# Nanobody design against an XRE family regulator

The target is an XRE family transcriptional regulator from the Brucella/Ochrobactrum group.

Target sequence: MEILELLAINLRRIRVARGISQDDLALISGVERAYTGRLERGAMNPTVKTLAKLATALECSVADFFAEPDEEALLRNNLRPGRRGQTDIKE

Starting nanobody, numbered sequentially along the chain: QVQLQESGGGLVQPGGSLRLSCAASGSLSSFNFMGWYRQDPGKGRELVALINSRGAAGYAGSVKGRFTISRDNAKNTVYLEMSSLKPEDTAVYYCNAREIISLFGYAEFWGQGTQVTVSS

Predicted structure:
């Protein structure tokens, strides 16, 4: 999986899991809303300092943004072989 | 059972100030996020301010520079200092708290609301 895509998936998963909207994340982190939206689409290569702001806001670690999605979570959210990143992960 | 109780609302003239408080009871741990929302009749709740457990805070554009959110983790209490109040700040203000229970789950709690009315 491409590194910016991995970041996008994990950022969205963690944000949704905390009940934080993209607007809320921008407010607490100080990272522009449009920038965070592009990050969640895999369209931005952020600085480490930007990642640190997001991790602090979400109460997680920067390392959590690069955790490999487990195969069960991918299968649960992907109804066809080879699909990726099209559904939110919720619990 | 967790309960959130708001206080400090009331009637104030334009340009006035109020301090809202929200105390949580029935919880043994601090909340990861606490915040204030407000609601006009017939509309959804609008975020006013949000603060995480480390003190990182954000504000809606309409209140930035006039409102300050703070929290006392030892008391499980969040505050909203409101200054330079305007008639458009008139609303019911709701306290919100969220606790992360797993990597992919959270618990959310709401207060009953306190009325703030800004009128001459």
């Amino acid at each position: 999986m491409e590194i910016l895509e991995l970041l996008a998936i994990n950022l969205r998963r963690i944000r949704v899991a905390r009940g934080i909207s993209q607007d809320d994340l921008a407010l607490i982190s100080g990272v522009e809303r449009a920038y965070t939206g592009r990050l969640e689409r895999g369209a931005m290569n952020p600085t480490v300092k930007t990642l640190a702001k997001l991790a602090t806001a979400l109460e997680c670690s920067v390392a959590d943004f690069f955790a490999e999605p487990d195969e069960e979570a991918l299968l649960r959210n992907n109804l066809r072989p080879g699909r990726r990143g099209q559904t939110d992960i919720k619990e | 059972q967790v309960q959130l109780q708001e206080s400090g609302g009331g009637l104030v003239q334009p340009g006035g100030s109020l301090r809202l408080s929200c105390a949580a009871s029935g919880s043994l741990s601090s909340f990861n996020f606490m915040g204030w929302y407000r609601q006009d009749p017939g509309k959804g709740r609008e975020l006013v301010a949000l603060i995480n457990s480390r003190g990182a805070a954000g504000y809606a554009g309409s209140v930035k520079g006039r409102f300050t959110i703070s929290r006392d983790n030892a008391k499980n209490t969040v505050y909203l200092e409101m200054s330079s109040l305007k008639p458009e700040d008139t609303a019911v203000y709701y306290c919100n708290a969220r606790e992360i229970i797993s990597l992919f789950g959270y618990a959310e709690f709401w207060g009953q609301g306190t009325q703030v009315t800004v009128s001459s």

All structures and binding changes here are computer predictions, not lab measurements.

## The outer edges of the interface

The first design changes the binder's Tyr59 to Asn and Phe104 to Tyr. The old residues only graze the target, at Leu27 and Ala17 respectively. Predicted binding is stronger, making this the current lead. Asn59 remains peripheral, while Tyr104 rests against target Arg13, Ala73 and Arg76. A phenol may suit those polar surroundings, though both replacements share the credit.

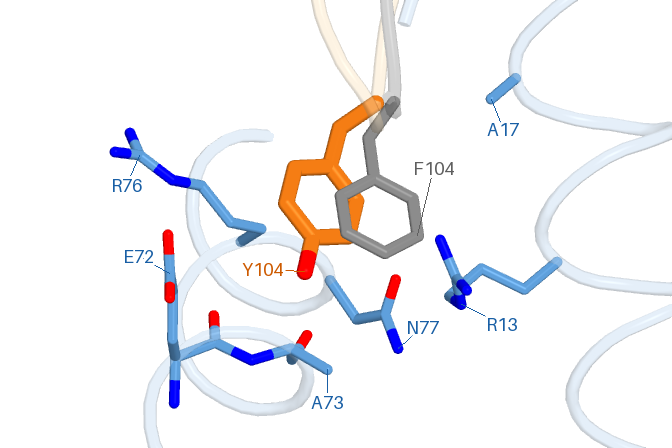
Phe104 to Tyr near target Arg13, Ala73 and Arg76, with the old binder overlaid on the new pose, the old side chain gray, the new one orange and target residues blue. Dashes in these pictures mark polar contacts in a single prediction; only those that persist from model to model count as bonds in the text.

## Around target Gly19 and Ile28

In CDR1, Asn32 to Ser comes with Phe33 to Lys. Asn32 hydrogen-bonds to target Glu59, and Phe33 nestles among target Arg18, Ile20, Ile28 and Leu58. The design comes out far behind in the prediction, with no reliable binding arrangement. A charged lysine probably suits this greasy patch poorly, and serine may be too short to reach the glutamate.

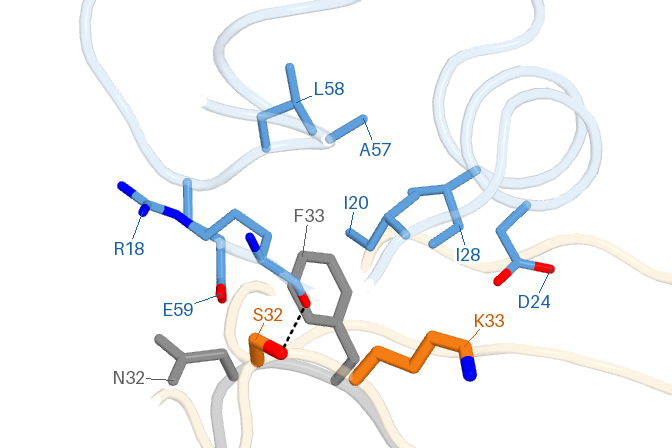
Phe33 to Lys and Asn32 to Ser, with target Arg18, Ile20, Ile28, Leu58 and Glu59.

Next are Leu50 to Tyr and Arg98 to Leu. Leu50 lies against target Asp24 and Ile28, while Arg98 hydrogen-bonds to the backbone of target Gly19. The predicted effect is strongly negative, and the binder's placement becomes uncertain. Tyrosine may crowd its site, and a leucine side chain cannot donate a hydrogen bond.

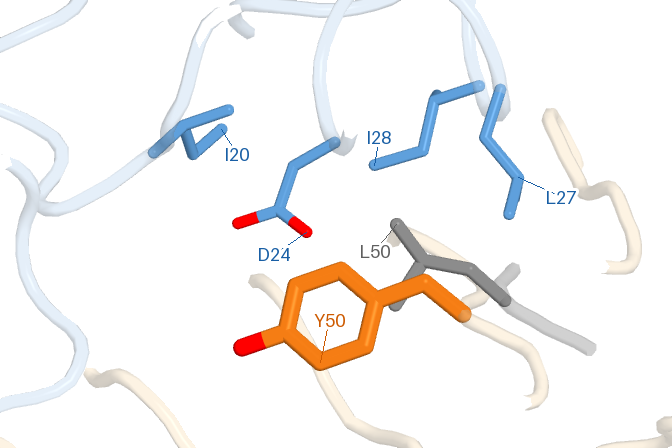
Leu50 to Tyr beside target Asp24, Leu27 and Ile28.

Another design pairs Arg54 to Val, at a residue leaning on target Glu59, with Arg98 to Lys, at the Gly19 contact. It is superior by the score and becomes the current lead. Lys98 keeps the backbone hydrogen bond and also sits snugly against Gly19, while Val54 only brushes target Thr56 and Glu59. Position 98 seems to accept either long, positively charged donor.

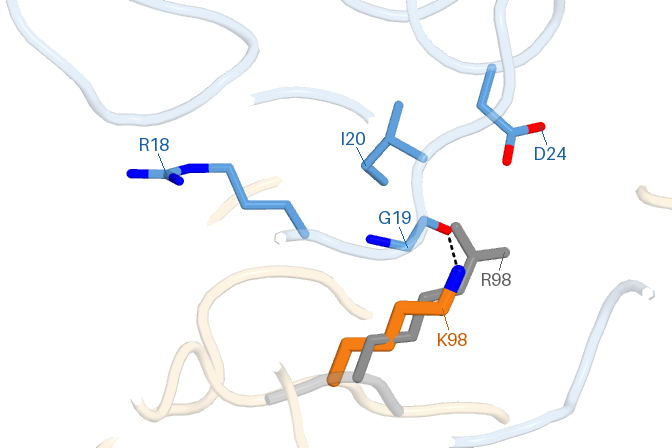
Arg98 to Lys near target Arg18, Gly19 and Ile20.

## Along CDR3

Ile101 has no consistent target partner, whereas Tyr106 covers target Arg18 and Gly19. Changing Ile101 to Leu and Tyr106 to Asn is expected to reduce affinity sharply. The binder shifts, Asn106 merely skims the target, and both the Lys98 hydrogen bond and Tyr104's contact with target Arg76 disappear. The broad ring at 106 probably helps seat the whole loop.

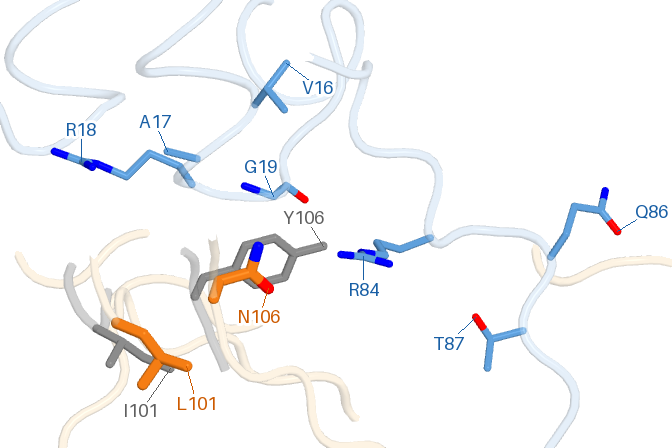
Tyr106 to Asn and Ile101 to Leu, with target Val16, Ala17, Arg18 and Gly19.

Ser102 to Gln and Glu108 to Leu involve a residue with no lasting contact and one that grazes target Glu91. Predicted binding is weaker. Neither new side chain finds a firm partner, the binder moves, and Tyr104 leaves target Arg76. The replaced residues' own contacts do little to explain this.

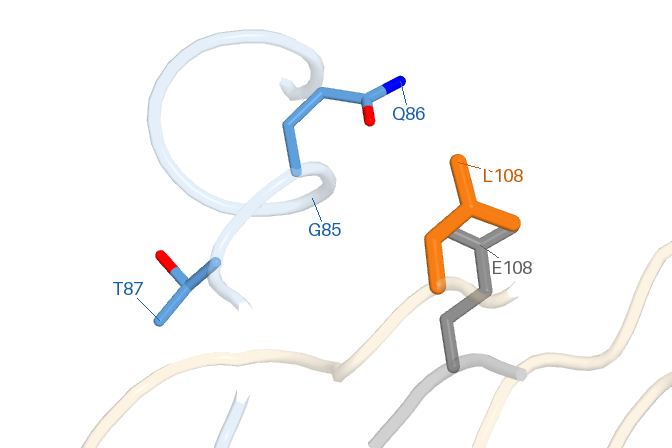
Glu108 to Leu near target Gly85, Gln86 and Thr87.

## CDR2 and target Glu59

The binder's Ser53 hydrogen-bonds to target Glu59 through both backbone and side chain. Ser53 to Arg, combined with Glu108 to Thr at the fringe, is far inferior by the score. Arg53 keeps the backbone bond and forms a salt bridge with Glu59, but Thr108 has no stable contact and Lys98 loses its bond to target Gly19.

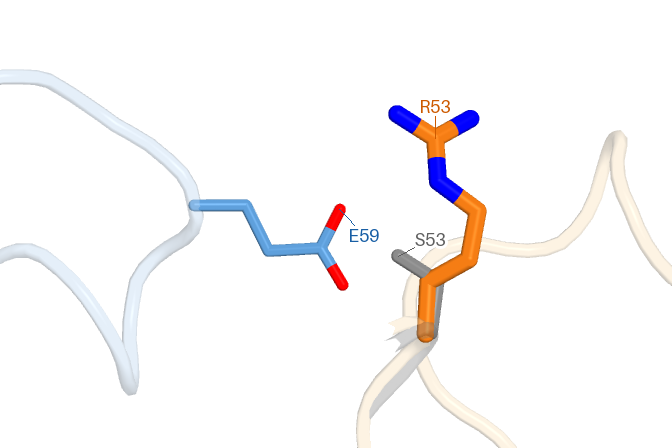
Ser53 to Arg beside target Glu59.

Ser53 to Arg appears again, now with Ala56 to Gly, at a residue that lightly touches target Ile28. The predicted effect is heavily negative. The salt bridge forms, but the binder's Asn52 no longer rests against Glu59, and Gly56 stays marginal. Two such results suggest that a salt bridge does not make up for serine's compact fit.

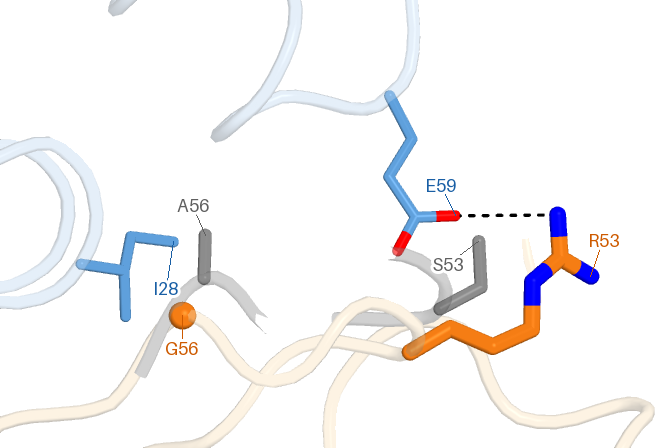
Ser53 to Arg and Ala56 to Gly, with target Glu59 and Ile28.

The following design makes Asn52 to Ala and Tyr104 to Leu. In the current lead, Asn52 hydrogen-bonds to the backbone of target Thr56 and Ala57, while Tyr104 bonds to target Asp70 and leans on Arg76. This pair falls far behind in the prediction. Both new residues make only glancing contact, and Asn32, Phe33 and Lys98 each lose an interaction. Removing hydrogen-bonding groups at two separate sites probably loosens the whole interface.

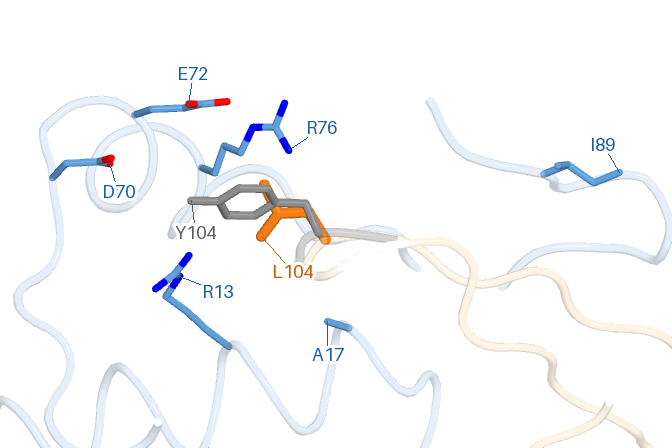
Tyr104 to Leu among target Arg13, Ala17, Asp70 and Arg76.

## The surface beside target Ile28

Ala56 to Tyr is tried with Leu103 to Glu. The alanine just reaches target Ile28, and the leucine brushes target Arg13 and Ala17. The pair is expected to enhance affinity and is carried forward as the current lead. Tyr56 spreads across target Ile28, Thr56 and Ala57, while Glu103 remains in light contact. Covering that largely nonpolar surface is the likelier explanation, although a negative charge near Arg13 could also help.

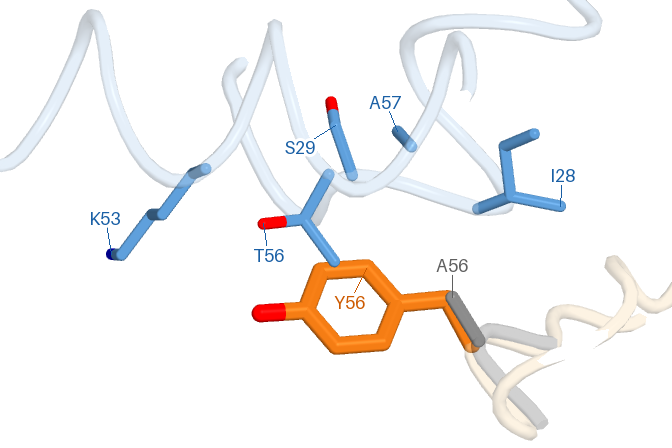
Ala56 to Tyr near target Ile28, Thr56 and Ala57.

Leu50 to Thr alters the residue resting on target Asp24 and Ile28, and Gly105 to Asn alters one that skims target Ala17. Predicted binding weakens. Thr50 retains Ile28 but loses Asp24, and Asn105 adds no firm contact. Although Asn52 now also meets Ile28, the shorter threonine may leave its site underfilled.

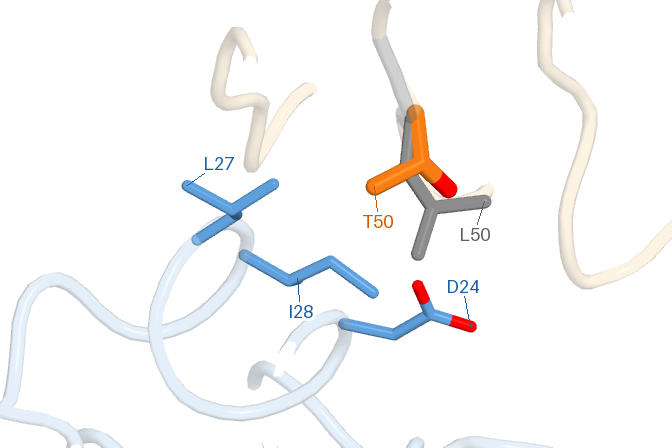
Leu50 to Thr near target Asp24, Leu27 and Ile28, with the old binder overlaid on the new pose.

Then come Tyr56 to Leu, over target Ile28, Thr56 and Ala57, and Ile100 to Leu, against target Arg18. The result is inferior by the score. Leu56 keeps the same partners and Leu100 adds target Ala17, though Asn32 fits less closely against target Glu59. The contacts offer little explanation, so side-chain shape may matter.

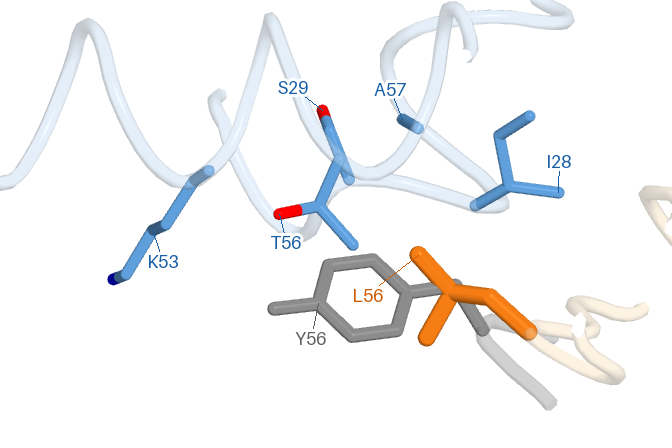
Tyr56 to Leu beside target Ile28, Thr56 and Ala57.

## The target's Thr56 to Glu59 stretch

Asn52 to Arg replaces the side chain bonded to the target's Thr56 and Ala57 backbone, while Tyr56 to Val replaces the ring covering those residues and Ile28. Predicted binding is much weaker, with no dependable model of the complex. Arginine is probably too long for asparagine's place, and valine offers less surface than tyrosine.

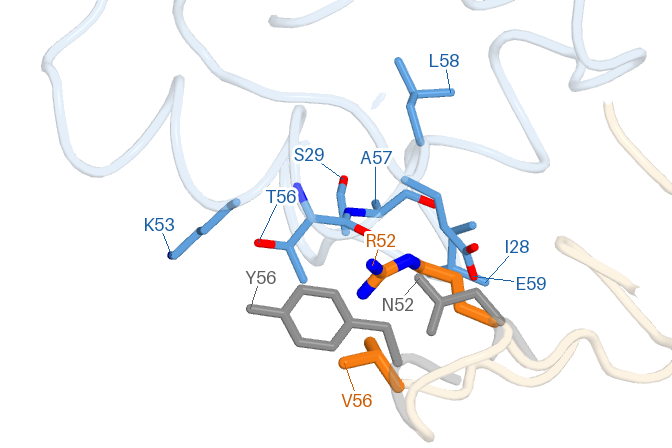
Asn52 to Arg and Tyr56 to Val, overlaid on the earlier pose, with target Ile28, Thr56, Ala57 and Glu59.

Ser53 to Asp changes a partner of target Glu59, and Tyr56 to Arg changes the ring beside target Ile28. A large drop in affinity is expected. Asp53 keeps the backbone bond but brings its negative charge close to Glu59, which likely repels it. Arg56 still lies on target Ile28 and Thr56 but loses Ala57.

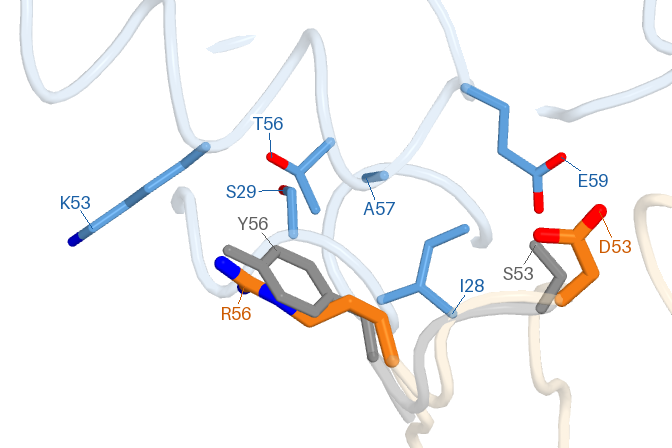
Ser53 to Asp and Tyr56 to Arg, with target Ile28, Thr56, Ala57 and Glu59.

Asn52 to Asp and Ser53 to Asn together alter the residues bonded to the target backbone and Glu59. The design lands far behind in the prediction, and its docking is unresolved. Aspartate resembles asparagine in shape, but cannot normally donate side-chain hydrogen bonds and would put like charges together, which may explain the loss.

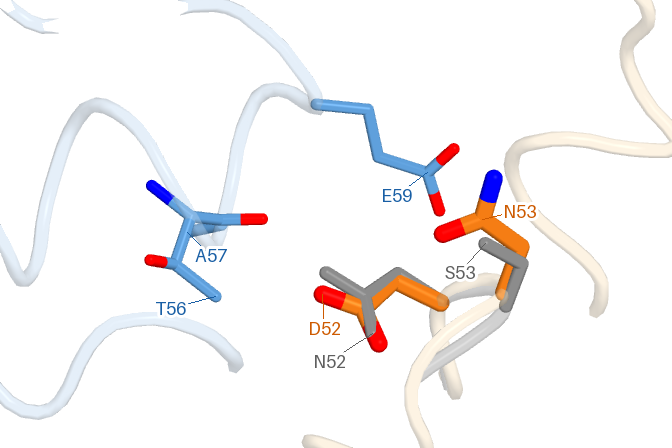
Asn52 to Asp and Ser53 to Asn, overlaid on the earlier pose, with target Thr56, Ala57 and Glu59.

The same two contact residues shrink with Asn52 to Ser and Ser53 to Gly. The predicted effect is strongly negative. Ser52 loses the bonds to the target backbone, and Gly53 holds Glu59 only through its main chain. Val54 gains a backbone bond to Glu59, but Asn32 and Tyr56 lose close contacts. The original pair seems to position its neighbors too.

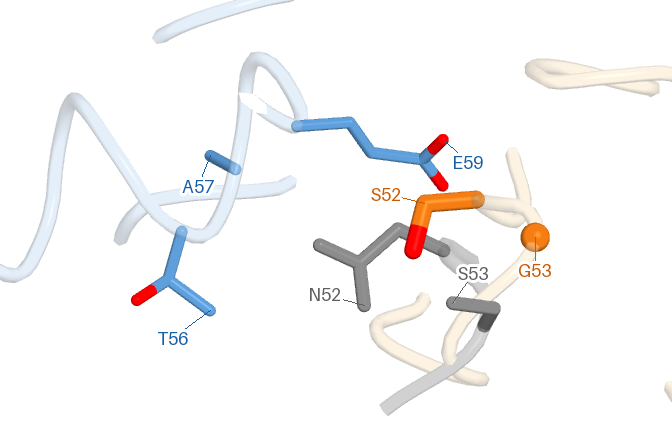
Asn52 to Ser and Ser53 to Gly beside target Thr56, Ala57 and Glu59.

## What this target wants

The best design carries Val54, Tyr56, Asn59, Lys98, Glu103 and Tyr104. It comes out far ahead of the starting nanobody in the prediction, with a confidently modelled interface.

Final sequence: QVQLQESGGGLVQPGGSLRLSCAASGSLSSFNFMGWYRQDPGKGRELVALINSVGYAGNAGSVKGRFTISRDNAKNTVYLEMSSLKPEDTAVYYCNAKEIISEYGYAEFWGQGTQVTVSS

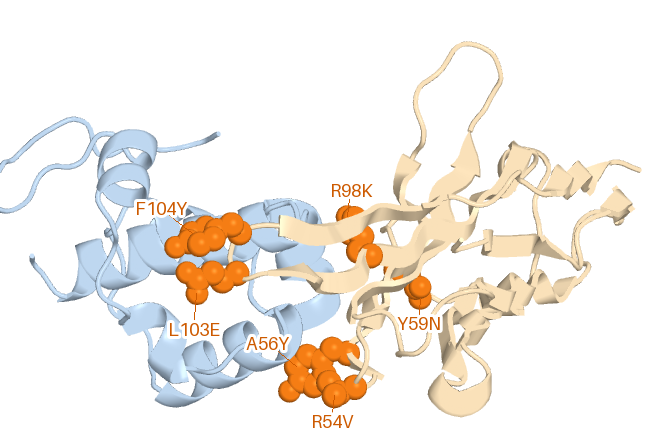
The final complex, with the target pale blue, the binder pale orange and side chains that differ from the start as orange spheres.

Because replacements came in pairs, each position's role is inferred. The predictions favor small, neutral hydrogen-bonding residues around target Glu59: Asn32, Ser53 and Asn52, which also binds the target's Thr56 and Ala57 backbone. Around target Ile28, they favor substantial nonpolar surfaces from Phe33, Leu50 and Tyr56. In CDR3, they favor a long donor such as Lys98 for the target's Gly19 backbone, Ile100 and Tyr106 against Arg18, and Tyr104 within reach of Asp70.

They argue against lysine in Phe33's hydrophobic site, shrinking the contact tyrosines, and removing the donor at 98. Above all, they disfavor disturbing Asn52 and Ser53: every design that changes either has much weaker predicted binding, even when it gains a salt bridge.